Client: Which surface does this minibinder cover on its target, a DinB family protein from Actinomycetes?

Target sequence: MDEQCEHCGFDYGSVASATAARAIRFEAGELADRLAHSDPVAVTRRPGGEWSALEYGGHVRDVLLVQRERVLAARLHSGHTIIPMGRDERVEWREYEGIDAGQLEAEIRMTADWLARSLEAMDEDDWSRTVVYNYPQPATKTLRWLAAHTVHELVHHRQDVERLLDQSR

Starting binder: NSGGPITEAERRAARALKEMAKEGIDETKLSRALREIVFQYPMGNIIRLLREAADEAQPSNPEVAAELRRLADKLESGVLFN

Structure prediction before any mutation:
């Protein structure tokens, strides 16, 4: 099993059940801060057809919401097959158009806290529960993996946001 | 997913993504096309081909090279599958 992302150096083993909630709040907060403290015009730009910083932020907010529901569903029934969130479709549907960066900051922090609290309520048996994740082929993953993957999403997209906003200066 | 020997079909698929990137095709269309490709072909082979294509594009098209590397990284990290 690959324990480390080659791009960002993220180590899946570094996210233990005891630290996942803290990592989620931290990474979500860093991304949210960058959006709220940036030029309101810059956060909307889509250079070269890439998503804007606001679209990445909206995506992250939605990931936090979706992952929480998957955690809760697995606590009811281990081994359920997740429903894909429609990441690209949400952008095509303009779900993130017109969102205020300050409002999005609050939403990212709120949804991160909701997920973090759900994780903090889990016992050792809960962490071992599974979902069937929608990788190119279906793959059974523990909730521990799902939490680590969520932190990885936050780290990866924080880097996307920072890169975009640094480029647009 | 460990891939076997890279096939000509896989090479054509990676070249198509490179050409879409050169044309400035929207990220949503690129990521959707990429997800369709890795549904059919081993993800490991596609990641390697994207990185090779980025290396080839670097001298004349560094922006395209950067985009192809981002696609490969996003695929490897799993952030394209939520």
């Amino acid at each position: 099993m690959d324990e480390q992302c080659e791009h960002c150096g993220f180590d899946y083993g570094s996210v233990a059940s005891a630290t996942a909630a803290r990592a989620i709040r931290f990474e979500a907060g860093e991304l949210a801060d960058r959006l709220a403290h940036s030029d309101p015009v810059a956060v909307t730009r889509r250079p070269g057809g890439e998503w804007s910083a606001l679209e990445y932020g909206g995506h992250v907010r939605d990931v936090l919401l979706v992952q929480r529901e998957r955690v809760l569903a697995a606590r009811l029934h281990s081994g359920h097959t997740i429903i894909p969130m429609g990441r690209d479709e949400r952008v095509e549907w303009r779900e993130y158009e017109g969102i205020d960066a300050g409002q999005l900051e609050a939403e990212i922090r709120m949804t991160a806290d909701w997920l973090a609290r759900s994780l903090e309520a889990m016992d050792e048996d809960d962490w071992s529960r599974t979902v069937v994740y929608n990788y190119p082929q279906p793959a059974t993953k523990t909730l521990r993996w799902l939490a680590a993957h969520t932190v990885h999403e936050l780290v990866h997209h924080r880097q996307d946001v920072e890169r975009l906003l640094d480029q647009s200066r | 997913n460990s891939g076997g020997p890279i096939t000509e079909a896989e090479r054509r698929a990676a070249r198509a993504l490179k050409e879409m990137a050169k044309e400035g095709i929207d990220e949503t269309k690129l990521s959707r096309a990429l997800r369709e490709i890795v549904f059919q072909y081993p993800m490991g082979n596609i990641i390697r081909l994207l990185r090779e294509a980025a290396d080839e594009a670097q001298p004349s098209n560094p922006e395209v090279a950067a985009e192809l590397r981002r696609l490969a990284d996003k695929l490897e990290s799993g952030v394209l599958f939520n």

Consultant: It covers a largely acidic surface, including the target's E50, D88, E89 and E92, a helix bearing E153, H156 and H157, and a loop with Y135 and P136. The structures are computed, and every effect comes from comparing predicted interfaces, with nothing measured.

Client: The first round makes T28F and R51Y in the binder. What happens?

Consultant: Predicted affinity falls sharply. The binder's T28, in helix 2, nestles against the target's W51, D88, V91 and E92, while its R51, in helix 3, only grazes target E6. The variant has no reliable placement. Phenylalanine may be too bulky for that spot, but the edits cannot be judged separately.

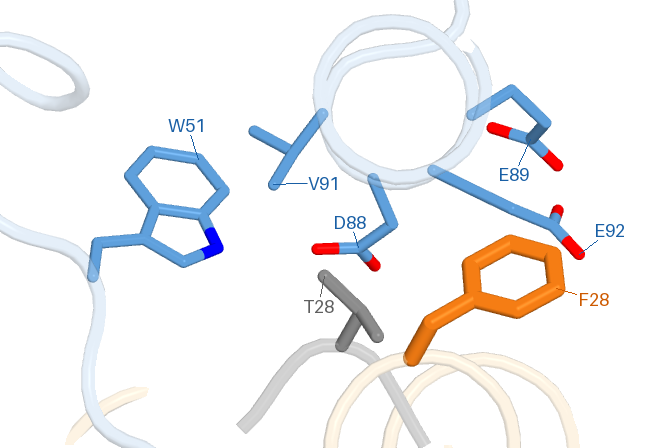
T28F near target W51, D88, E89, V91 and E92, with the old side chain gray, the new one orange and target residues blue. Each close-up shows one of several predicted models, with close polar atoms joined by dashes; the text counts only contacts that most of the models share.

Client: What about V79R?

Consultant: It is predicted to weaken binding. This binder loop valine rests against the target's E153, H156 and H157, and with arginine the pose becomes uncertain. Despite the nearby acid, the site seems to suit a compact nonpolar group better than a long charged one.

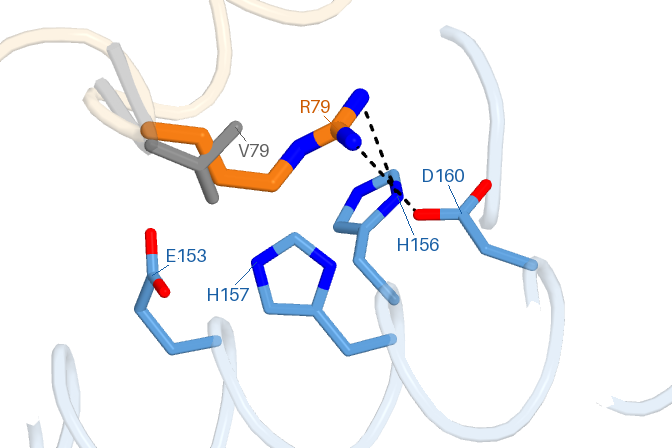
V79R with target E153, H156, H157 and D160.

Client: And N1Q, E27L and R70K together?

Consultant: That is a far poorer predicted binder. The binder's N1 has no lasting contact, but its E27, in helix 2, hydrogen-bonds to the backbone of target G49 and W51, and its R70, in helix 4, forms a salt bridge with target E50. No dependable pose emerges. Disturbing both holds on that loop could explain it, though no edit is isolated.

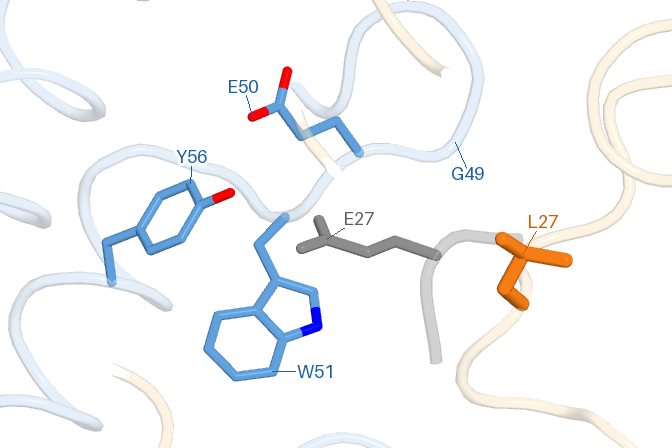
E27L, with the variant laid onto the earlier pose, beside target G49, E50, W51 and Y56.

Client: How do D26Q and T28I fare?

Consultant: They are expected to hurt, and the binder's position becomes unclear. Glutamine lacks the charge that binder loop residue D26 uses to pair with target R46. Isoleucine removes the hydroxyl from binder T28 and adds bulk beside the target's acids. Either could be responsible.

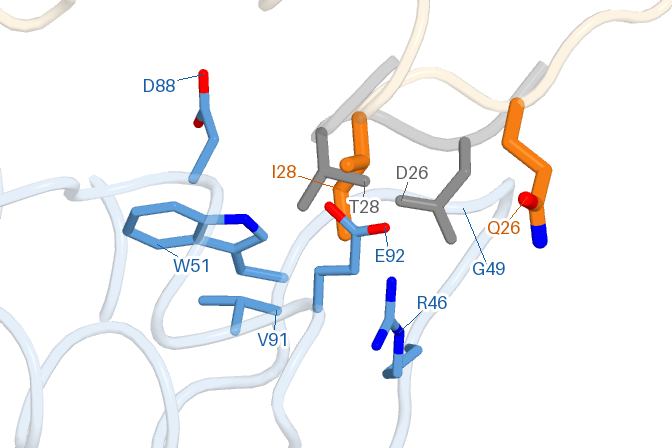
T28I and D26Q with target R46, G49, W51, D88, V91 and E92.

Client: Next come R51K and D73P.

Consultant: Predicted binding is about unchanged, so the starting design remains the incumbent. Binder K51 loses the faint touch on target E6. In helix 4, proline still leans on target H7 but lacks the aspartate's hydrogen bond to it. Elsewhere, binder I25 meets target G48 and G49 while the bridge to R46 disappears, so gains and losses may cancel.

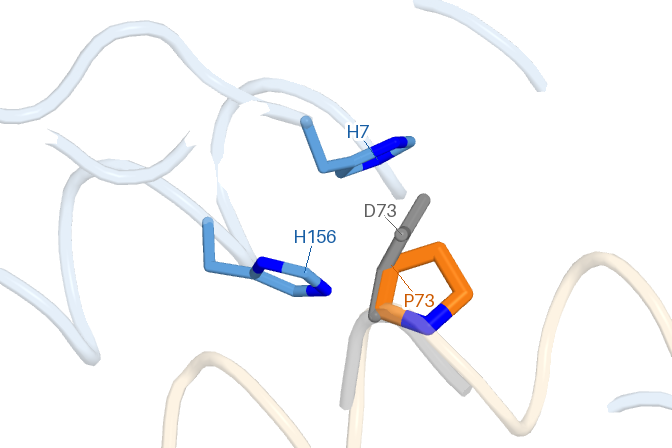
D73P with target H7 and H156.

Client: What do E27D and K74D do?

Consultant: They are predicted to strengthen binding, and both carry forward. The shorter binder D27 lies against target G49 and E50, giving up the glutamate's hydrogen bonds but also its close charge repulsion with E50. In helix 4, binder K74 hardly reaches the target, whereas D74 hydrogen-bonds to H156, despite nearby acidic D160. Either change could supply the gain.

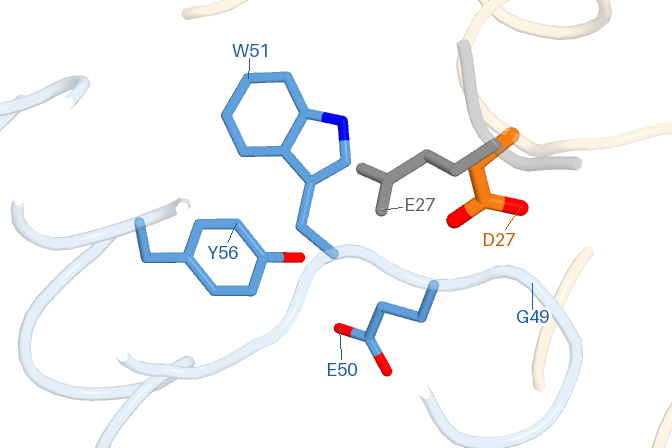
E27D with target G49, E50, W51 and Y56.

Client: On that incumbent, what about G78V?

Consultant: Predicted affinity falls. The binder's loop glycine lightly touches target Y135 and H149, but the valine brushes R87 and D88 in a different pose. Glycine may permit a backbone shape or a close approach that a branched side chain prevents.

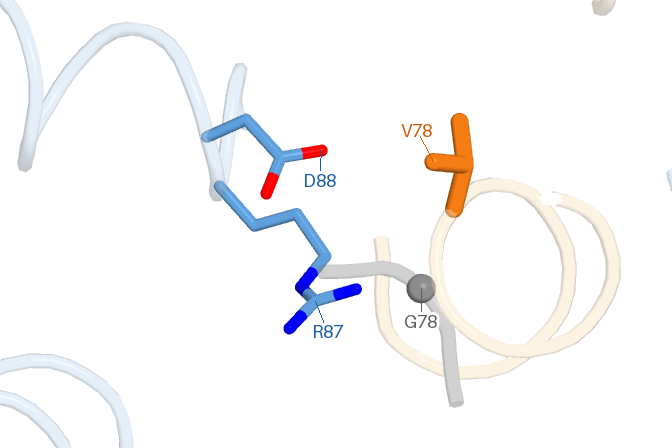
G78V, with the old binder laid onto the new pose, near target R87 and D88.

Client: And L75M?

Consultant: It makes a poorer predicted binder. The leucine in binder helix 4 skims target Y135, while methionine keeps no regular contact. Binder S77 also loses its packing against target H156. Leucine may help position this helix, though its own slight contact explains little.

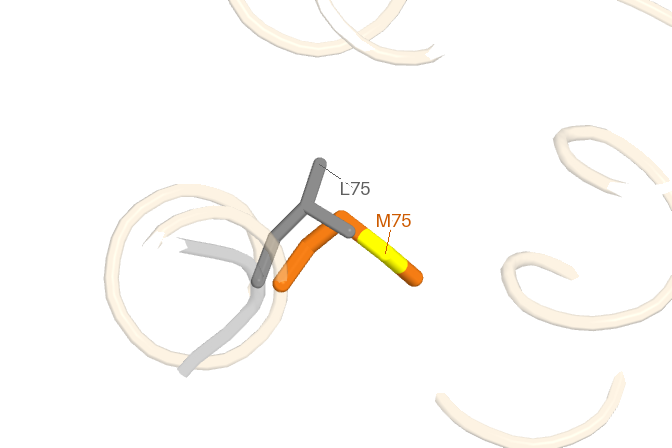
L75M, with no target residue close enough to draw.

Client: What does L80W bring?

Consultant: It is predicted to diminish binding greatly. The binder's loop leucine scarcely meets target R87, whereas tryptophan presses against it. Binder S31 gains hydrogen bonds to target R87 and D88, while links to E92 and E6 vanish. These contacts do not account for so large a drop, though the big ring may strain the loop.

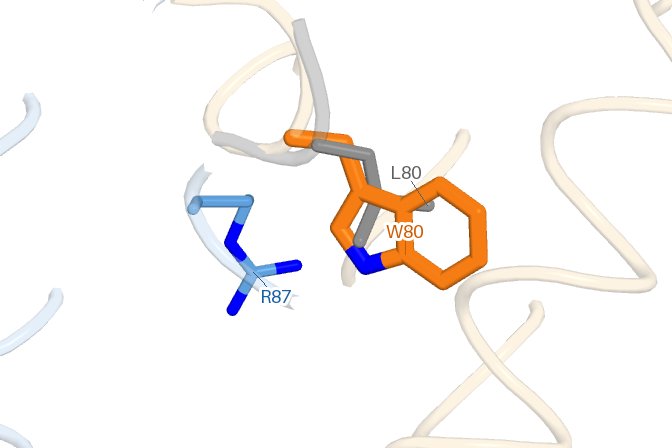
L80W with target R87.

Client: How about F39K?

Consultant: This is expected to help, and it joins the incumbent. In binder helix 2, phenylalanine lies against target Q137 with a backbone hydrogen bond, while lysine only grazes it. Binder R32 regains a salt bridge to target E89, though other links drop away. Positive charge may suit this acidic target, but the local contacts do not explain the gain.

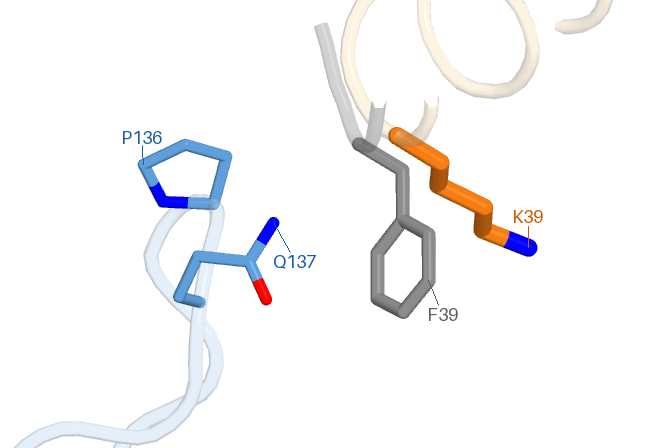
F39K with target P136 and Q137.

Client: And P59K?

Consultant: Predicted affinity holds about level, and the edit is not kept. Neither residue at this position in binder helix 3 engages the target, so added positive charge alone seems insufficient.

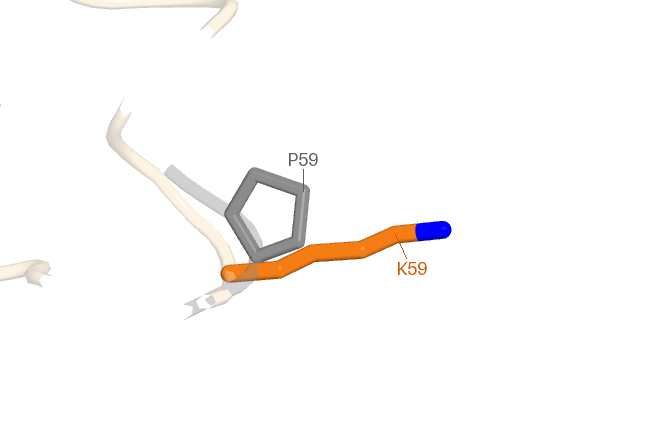
P59K, with no target residue within drawing range.

Client: What follows from D26P, I47V and E76Q?

Consultant: Together they are predicted to boost binding, giving a new incumbent. Binder P26 gives up the salt bridge to target R46 and just touches G49, while position 47, in helix 3, stays out of contact. In helix 4, binder Q76 replaces charge repulsion with a hydrogen bond to target E6. Binder T28 and K29 also gain links to target E92. Relieving the repulsion is a plausible cause, but the credit belongs to the set.

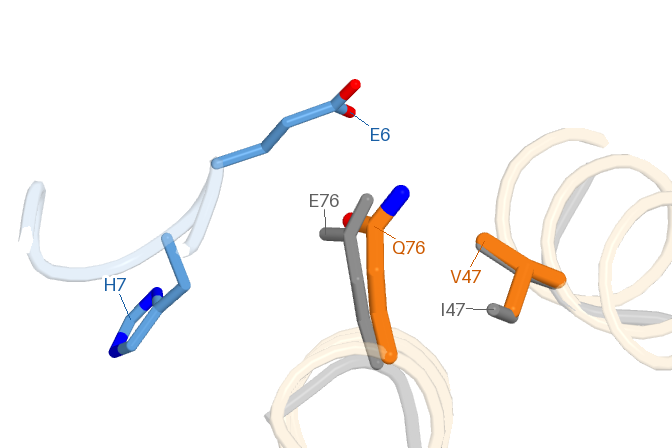
E76Q and I47V with target E6 and H7.

Client: Now R32E, D73K and F81H?

Consultant: Predicted affinity plunges, and the model cannot settle on a pose. Binder R32, in helix 2, pairs with target E89 and E92, which glutamate would repel. Binder D73 hydrogen-bonds to target H7, and loop residue F81 lies along target N134, Y135 and P136, where histidine would offer less nonpolar surface. The charge reversal at 32 is a likely suspect, without being isolated.

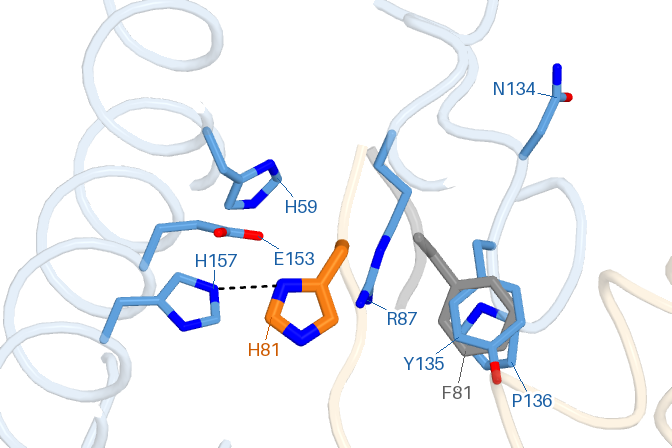
F81H with target H59, R87, N134, Y135, P136, E153 and H157.

Client: What about V79I?

Consultant: It is expected to hurt. Binder V79 fits against target E153, H156 and H157, with a backbone hydrogen bond to R87. Isoleucine touches H152, E153 and H156, losing H157 and that bond. Since arginine also fares worse here, the site probably has little room beyond valine.

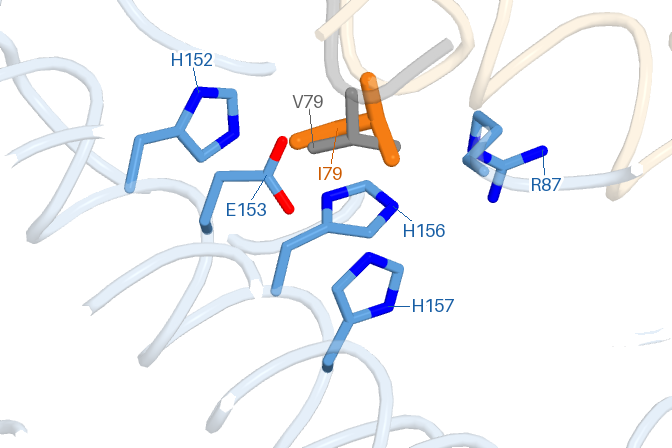
V79I with target R87, H152, E153, H156 and H157.

Client: And E67A?

Consultant: The result is a better predicted binder, and the edit stays. The glutamate in binder helix 4 only brushes target G48, and alanine makes no lasting contact. Farther along, binder Q76 gains a hydrogen bond to the backbone of target H7, and S77 gains one to H156. Removing an acid near an acidic surface, or favoring the helix, may let this segment sit better.

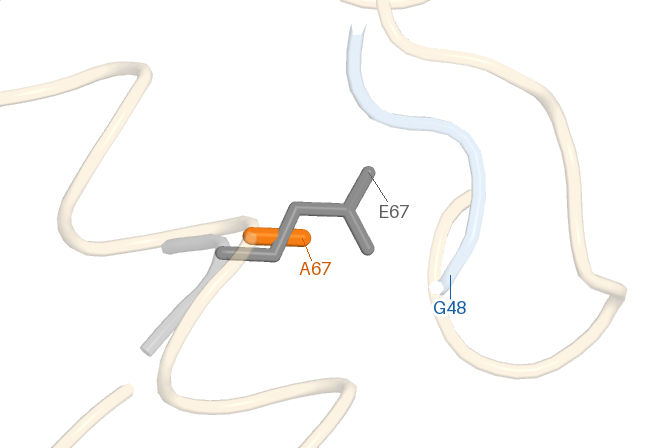
E67A with target G48.

Client: Which design comes out best overall?

Consultant: The incumbent carrying D26P, E27D, F39K, I47V, E67A, K74D and E76Q. It is a far better predicted binder than the start, with a confidently modelled interface.

Final binder: NSGGPITEAERRAARALKEMAKEGIPDTKLSRALREIVKQYPMGNIVRLLREAADEAQPSNPEVAAALRRLADDLQSGVLFN

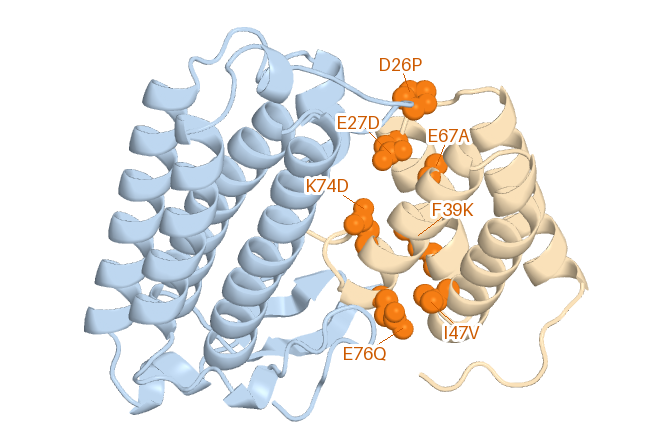
The final complex, with the target pale blue, the binder pale orange and side chains that differ from the start as orange spheres.

Client: So what does this target want from a binder?

Consultant: The predictions favor basic residues at binder positions 29, 32 and 35 facing target D88, E89 and E92, with small, polar T28 alongside, and binder R70 pairing with target E50. They favor short D27 against the target's G49 loop, and hydrogen-bonding groups in helix 4: binder D73 and Q76 toward target H7 and E6, and D74 and S77 toward H156. Several of these preferences rest on grouped edits or modelled contacts alone.

In the binder's last loop, they favor glycine at 78, valine at 79 and leucine at 80, with aromatic F81 against target Y135 and P136, and N82 hydrogen-bonding to target R70, M85 and E153. They argue against extra bulk at 78 to 80, methionine at 75, probably larger nonpolar groups at 28, and acids that face the target's acids without gaining a useful contact.